The target is a bacterial protein containing DUF497.

Target sequence: MLFLYHLDVEFEFDPQKNETNKEKHSIDFETVKKLWAGFSVEFAVEHPIENRFAIIGKIEGKFYTAIYTLREERIRIISCRRSRTKEIKLYEKNFQKTKNT

Starting nanobody, numbered sequentially along the chain: QVQLVESGGGLVQAGGSLRLSCAASGSLSRYAIMGWYRQAPGKERELVAAIFSFGSEAYADSVKGRFTISRDNAKNTVYLQMNSLKPEDTAVYYCNFLIKRETGGRVTLRSYWGKGTPVTVSS

All structures and outcomes here were computed, so each reported effect is a prediction rather than a measurement.

## Design 1: Phe52→Ile and Arg110→His

Together, Phe52→Ile in CDR2 and Arg110→His in CDR3 reduced predicted engagement compared with the starting nanobody, which remained the current lead. Phe52 had packed against the target's Glu42, Phe43 and Phe53, while Arg110 had formed a salt bridge with its Asp8. The mutant could not be placed reliably on the target, and either change might have been responsible.

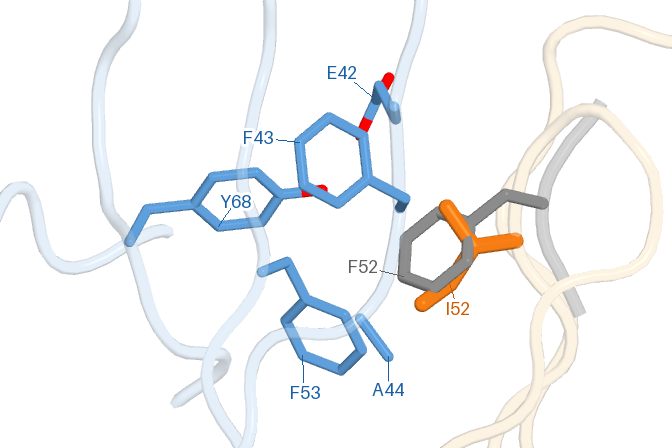
Phe52→Ile near target Glu42, Phe43 and Phe53, with the old side chain in gray, the new one in orange and target residues in blue. Each close-up shows one of several predicted models, with close polar atoms joined by dashes; the text goes by what most predictions agree on, which may be fewer bonds.

## Design 2: Ala58→Tyr

Predicted affinity rose sharply with Ala58→Tyr in CDR2, and this design became the current lead. Alanine had reached only the target's Phe53, whereas tyrosine also packed against Ala44 and Asn51. The broad ring probably covered surface that a methyl group had left open, outweighing a lost contact between binder Val107 and target Phe3.

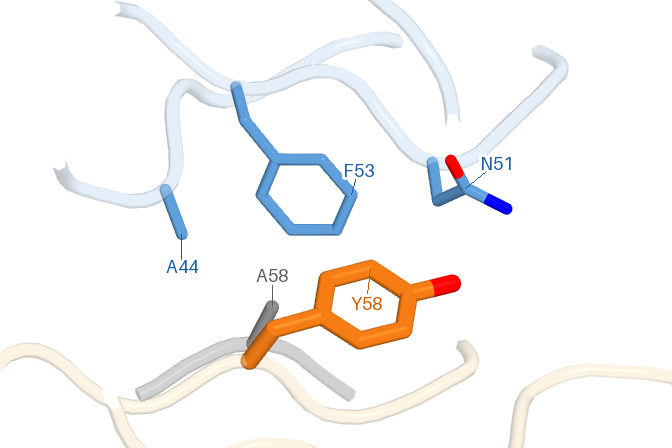
Ala58→Tyr with target Ala44, Asn51 and Phe53.

## Design 3: Ser56→Gln

Ser56→Gln, also in CDR2, was predicted to bind far more loosely than the current lead and was dropped. Glutamine kept serine's contact with target Phe43 but lost its hydrogen bond to the backbone of Ala44, probably because the longer side chain put its polar end out of position. The binder's framework also lost packing against target Asn51 and Glu72.

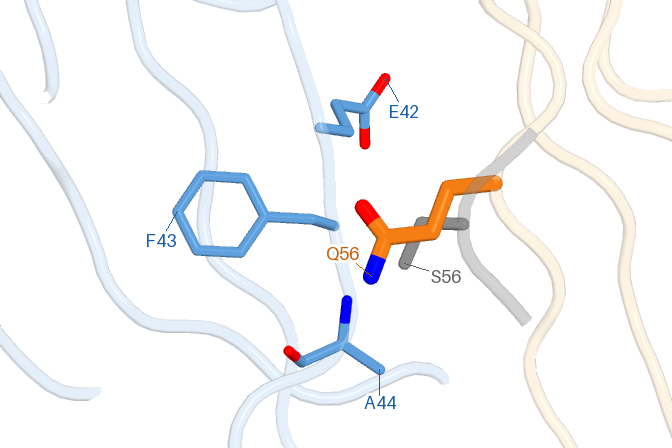
Ser56→Gln beside target Glu42, Phe43 and Ala44.

## Design 4: Lys100→Phe

Lys100→Phe in CDR3 cut modelled engagement severely, leaving the current lead in place. Lysine had hydrogen-bonded to the target's Ser40 and to the backbone of Trp36 and Gly38. A phenyl ring cannot donate those bonds, which may explain why no dependable binding arrangement emerged.

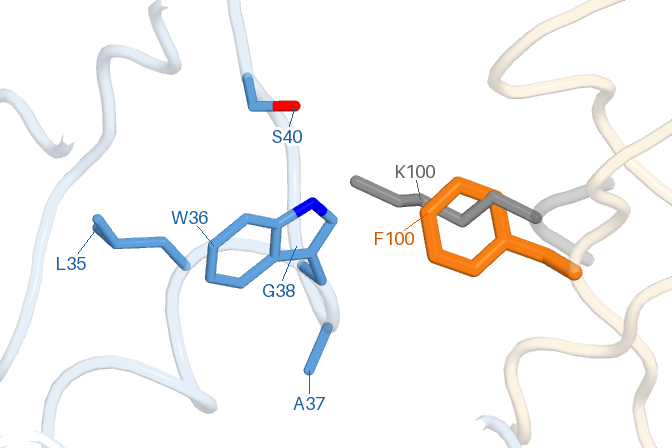
Lys100→Phe near target Trp36, Gly38 and Ser40.

## Design 5: Phe52→Tyr and Arg110→Pro

Combining Phe52→Tyr with Arg110→Pro caused a steep decline in expected affinity, and neither was kept. The position of the binder on the target became uncertain. Tyrosine added a hydroxyl to a ring that had packed against target Phe43 and Phe53, while proline removed the charge that had paired with Asp8 and restricted the CDR3 backbone. Their effects could not be separated.

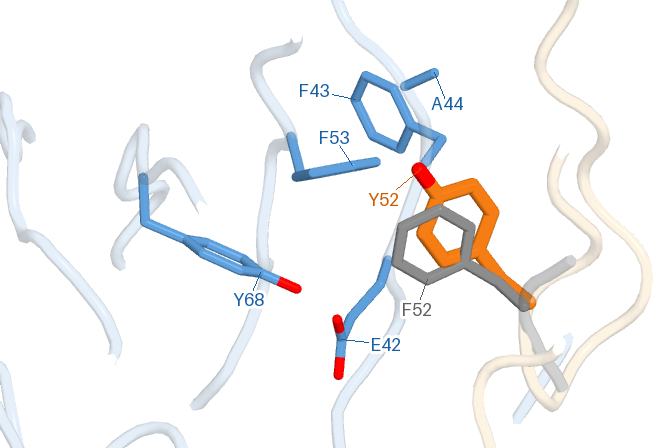
Phe52→Tyr among target Glu42, Phe43, Phe53 and Tyr68.

## Design 6: Gly105→Arg

Gly105→Arg in CDR3 was predicted to bind about as well as the current lead and was not adopted. Glycine had only grazed the target's Phe3 and Leu4. Arginine packed against Met1 and made a backbone-to-backbone hydrogen bond with Leu4, but these contacts at the end of the target chain apparently added little.

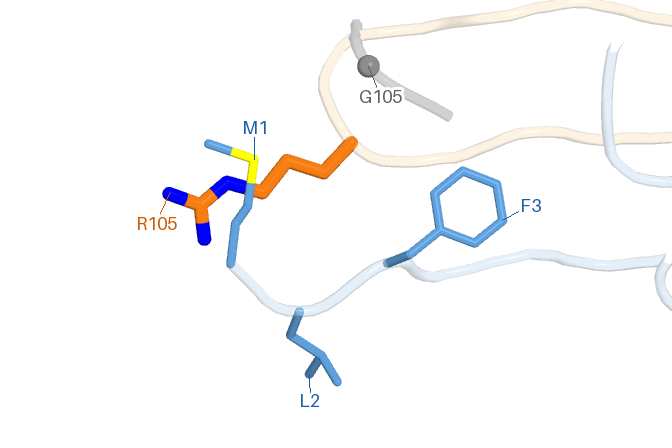
Gly105→Arg next to target Met1, Leu2 and Phe3.

## Design 7: Gly105→Val and Ser111→Phe

The CDR3 mutations Gly105→Val and Ser111→Phe improved predicted engagement, and both entered the current lead. Valine, like glycine, just brushed target Phe3 and Leu4. Serine had scarcely reached target Glu73, whereas phenylalanine packed against both Glu73 and Val9. That added packing was a plausible source of the gain, although this pair alone could not establish it. Binder Lys100 meanwhile lost its hydrogen bond to target Ser40.

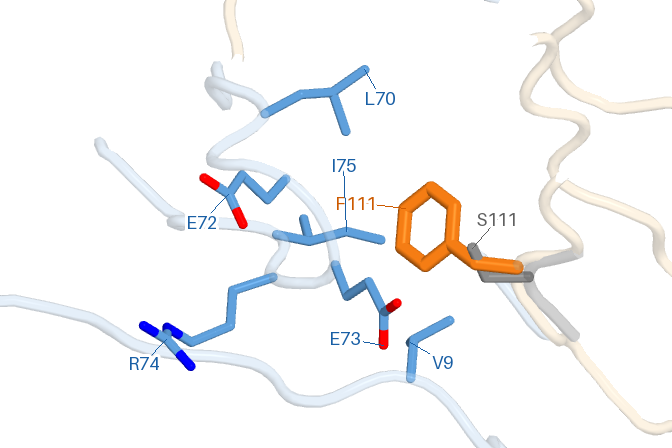
Ser111→Phe with target Val9, Leu70, Glu73 and Ile75.

## Design 8: Ala32→Leu and Phe52→Leu

Modelled affinity improved with Ala32→Leu in CDR1 and Phe52→Leu in CDR2, making this the current lead. Leu32 lightly touched target Trp36 as well as Glu42, which alanine had already skimmed. Leu52 kept phenylalanine's packing against Glu42, Phe43 and Phe53.

Elsewhere, binder Val105 gained a backbone hydrogen bond with target Leu4, and binder Phe111 reached target Leu70. The pair may have let the nanobody settle more snugly, but neither mutation could be credited alone.

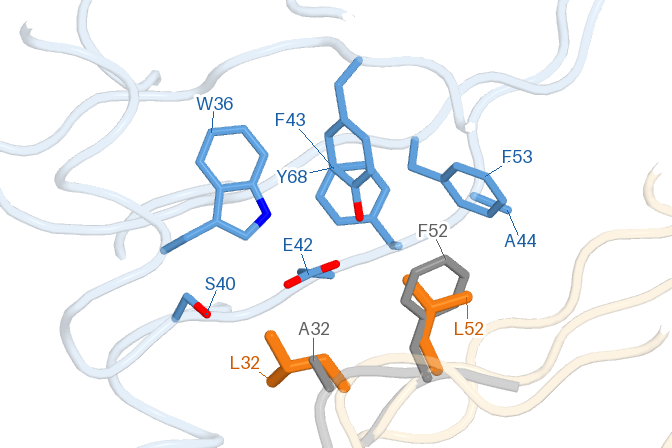
Phe52→Leu and Ala32→Leu near target Trp36, Glu42, Phe43 and Phe53.

## Design 9: Leu98→Ile

Leu98→Ile in CDR3 was predicted to loosen binding and was set aside. Leucine had made only glancing contact with the target's Val9 and Ile75. Isoleucine packed against Leu70 instead, while binder Ile33 lost its own contact with that residue, and framework Tyr37 and Arg45 lost theirs with target Glu72. Branching closer to the backbone may have disturbed these neighbors.

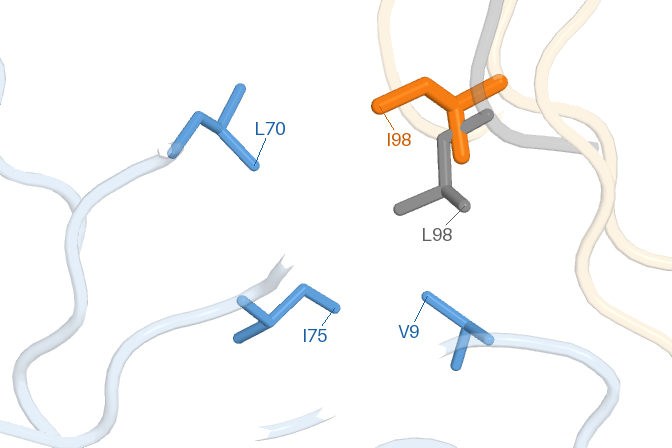
Leu98→Ile facing target Val9, Leu70 and Ile75.

## Design 10: Leu52→Phe and Phe54→Leu

Making Leu52→Phe and Phe54→Leu together in CDR2 lowered computed engagement, so the current lead stood. The restored Phe52 touched the same target residues as leucine. Phe54 had spanned target Phe39, Val41, Asn94 and Thr98, but Leu54 retained only Val41 and Asn94. Binder Phe111 also lost target Leu70. The smaller footprint at 54 could have contributed, as could the reversal at 52.

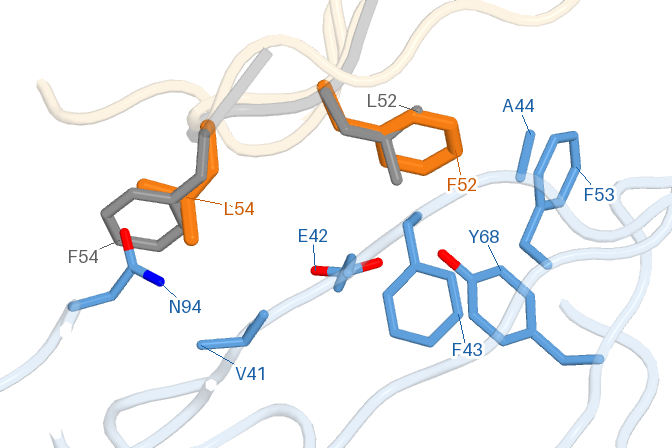
Leu52→Phe and Phe54→Leu with target Val41, Phe43, Phe53 and Asn94.

## Design 11: Phe111→Ile

Expected affinity fell with Phe111→Ile, which was not kept. In the current lead, the ring packed against the target's Val9, Leu70, Glu73 and Ile75. Isoleucine held on to Val9 and Glu73 but missed the other two. This largely hydrophobic patch seemed to need a side chain with enough breadth to span it.

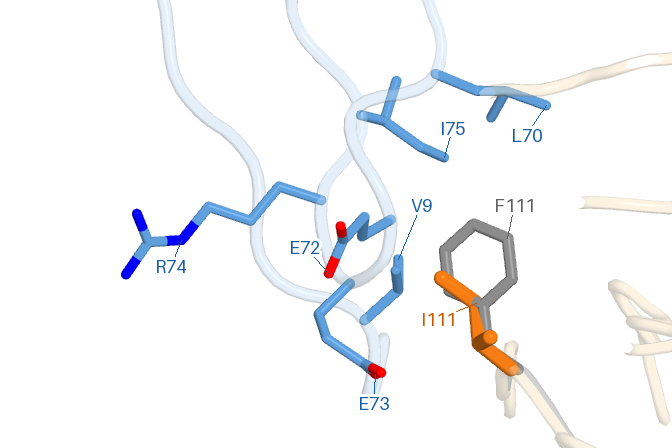
Phe111→Ile beside target Val9, Leu70, Glu73 and Ile75.

## Design 12: Val105→Gly

Reverting with Val105→Gly left predicted binding essentially unchanged, and the current lead kept its valine. The backbone hydrogen bond with target Leu4 gave way to faint contact with Phe3 and Leu4. Since valine appeared dispensable, the gain in design 7 most likely came from Phe111.

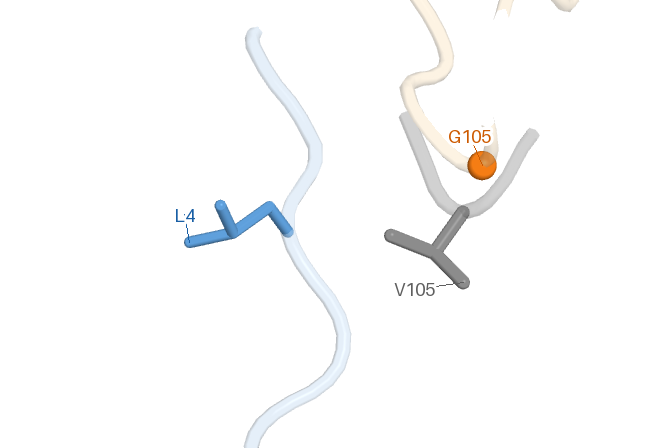
Val105→Gly next to target Leu4.

## Design 13: Leu98→Ala and Arg110→Lys

Leu98→Ala with Arg110→Lys reduced modelled engagement, and both were discarded. Alanine lost leucine's light touch on target Val9 and Ile75. Arg110 had packed against target Asp8 in the current lead, whereas lysine hardly reached it despite carrying the same charge.

Binder Val107 also lost its backbone hydrogen bond with target Leu4, and binder Leu109 its packing on Leu7. One or both mutations may have loosened CDR3 along this target strand.

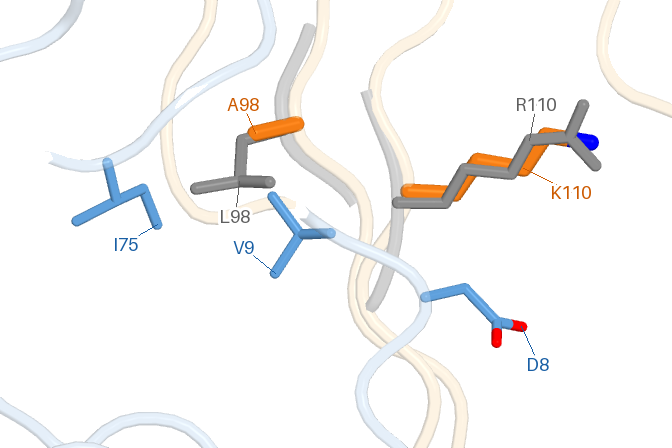
Arg110→Lys and Leu98→Ala near target Asp8, Val9 and Ile75.

## Design 14: Leu52→Lys and Val107→Ser

Predicted affinity dropped far below that of the current lead with Leu52→Lys and Val107→Ser, and neither was carried forward. No reliable complex emerged. Lysine brought a charge to where leucine had packed against target Phe43 and Phe53. Val107 had paired its backbone with target Leu4 and His6, and serine is less inclined to hold such an extended shape. Either change could have been costly.

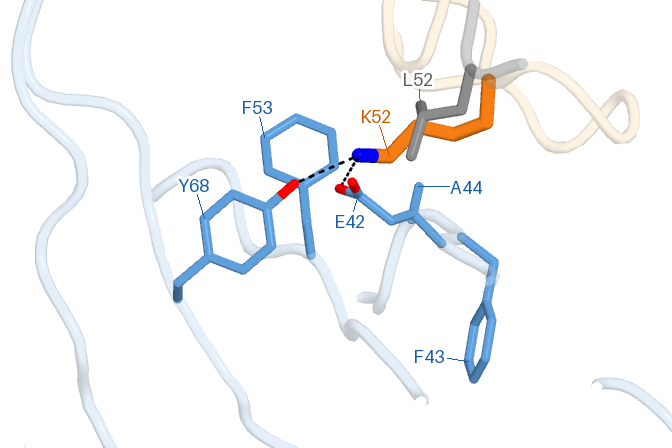
Leu52→Lys among target Glu42, Phe43, Phe53 and Tyr68.

## Design 15: Arg30→Ser and Phe111→Ser

Arg30→Ser in CDR1 together with Phe111→Ser was predicted to bind less tightly, so the current lead was retained. Arginine had packed against target Phe39 and hydrogen-bonded to the backbone of Ser40, while serine made no lasting contact. At 111, the ring's broad packing shrank to a slight touch on target Val9. That loss echoed design 11, although the share due to position 30 remained open.

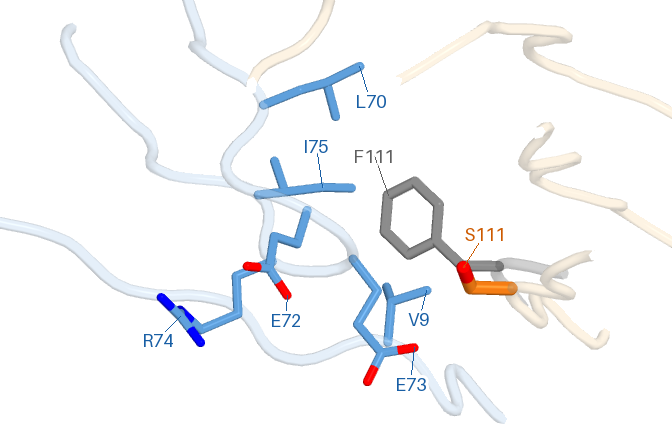
Phe111→Ser with target Val9, Leu70, Glu73 and Ile75.

## Design 16: Tyr58→Pro and Arg106→Phe

Tyr58→Pro and Arg106→Phe greatly reduced computed engagement and were dropped. Proline touched target Ala44 but gave up tyrosine's packing on Asn51 and Phe53. In CDR3, Phe106 packed against target Leu4, which arginine had only skimmed along with His6.

Binder Phe111 gained target Arg74, but Ile33 lost target Leu70 and the framework lost contacts with Glu72. Given design 2, removing tyrosine was a likely contributor, though the mutations were not tested apart.

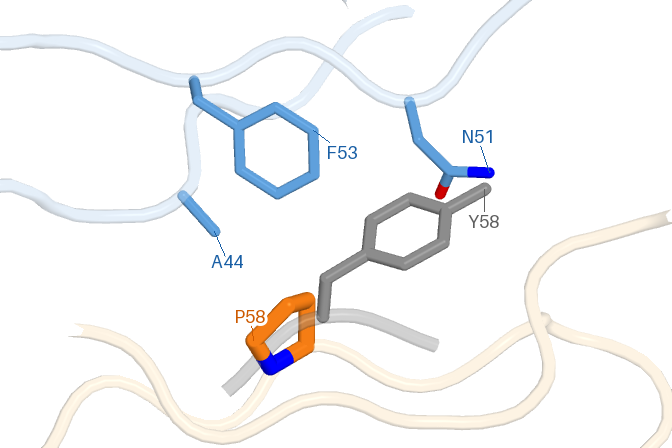
Tyr58→Pro beside target Ala44, Asn51 and Phe53.

## Design 17: Leu32→Phe

Expected affinity barely moved with Leu32→Phe, and the current lead stayed. The ring turned leucine's light contacts with target Trp36 and Glu42 into proper packing. However, binder Lys100 lost its hydrogen bond to the Trp36 backbone, so the gain and loss may have cancelled.

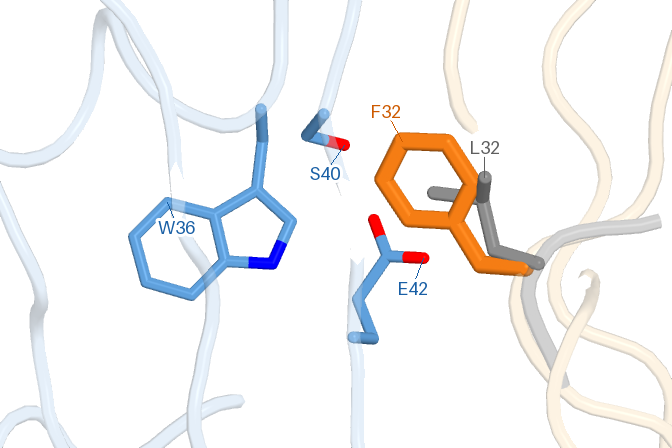
Leu32→Phe near target Trp36, Ser40 and Glu42.

## Design 18: Arg30→Asp

Arg30→Asp was predicted to bind much like the current lead and was not adopted. Aspartate lost arginine's contacts with target Phe39 and Ser40, while binder Ile33 picked up target Tyr68. Tolerance of a charge reversal suggested that Arg30 mattered little, and that the decline in design 15 came mainly from losing Phe111.

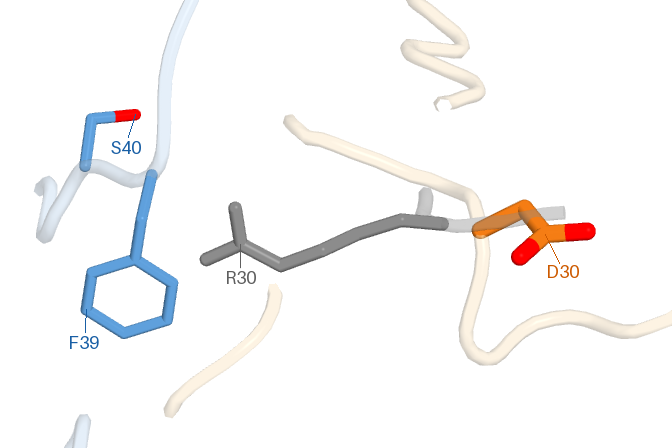
Arg30→Asp next to target Phe39 and Ser40.

## Design 19: Leu32→Lys

With Leu32→Lys, modelled engagement was comparable to that of the current lead, which kept its leucine. Lysine replaced weak contacts with a salt bridge to target Glu42 and a hydrogen bond to Ser40. Possibly offsetting these, binder Lys100 lost its bond to the target's Trp36 backbone, and Phe111 lost its packing on Leu70.

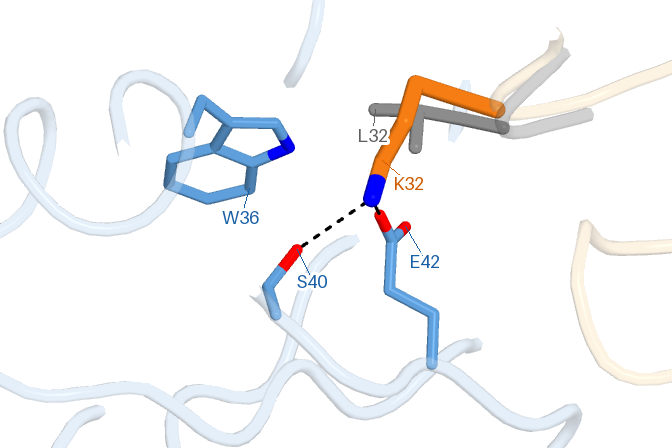
Leu32→Lys with target Trp36, Ser40 and Glu42.

## The final design

Design 8 was the best overall, carrying Ala32→Leu, Phe52→Leu, Ala58→Tyr, Gly105→Val and Ser111→Phe. It was predicted to bind far better than the starting nanobody, with a confidently modelled interface.

Final sequence: QVQLVESGGGLVQAGGSLRLSCAASGSLSRYLIMGWYRQAPGKERELVAAILSFGSEYYADSVKGRFTISRDNAKNTVYLQMNSLKPEDTAVYYCNFLIKRETGVRVTLRFYWGKGTPVTVSS

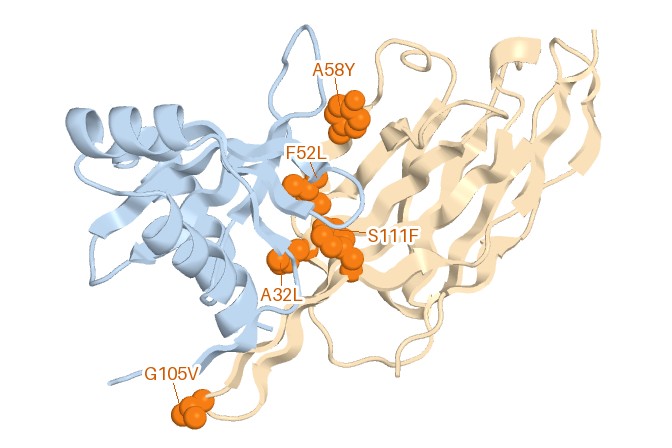
The final complex, with the target in pale blue, the binder in pale orange and side chains that differ from the start as orange spheres.

## What this target wants

The predictions most clearly favored broad aromatic side chains at two binder positions: tyrosine at 58, over target Asn51 and Phe53, and phenylalanine at 111, across Val9, Leu70, Glu73 and Ile75. They also favored two precise polar contacts, from a short Ser56 to the target's Ala44 backbone and from Lys100 to the backbone of Trp36 and Gly38.

The evidence for Leu52 against target Phe43 and Phe53, Phe54 against Phe39 and Val41, and Arg110 against Asp8 was less direct, because these positions only changed in pairs. The best model also paired the backbone of binder Val107 and Leu109 with the target stretch from Leu4 to Val9, and rested framework residues on Phe53, Glu72 and Glu73.

Binder positions 30, 32 and 105 tolerated quite different side chains, and extra contacts there brought no predicted gain on their own. The changes the predictions argued against were shrinking the rings at 58 and 111, lengthening Ser56 to glutamine, replacing Lys100 with a nonpolar ring, and swapping Leu98 for isoleucine, which gained a contact while its neighbors lost theirs.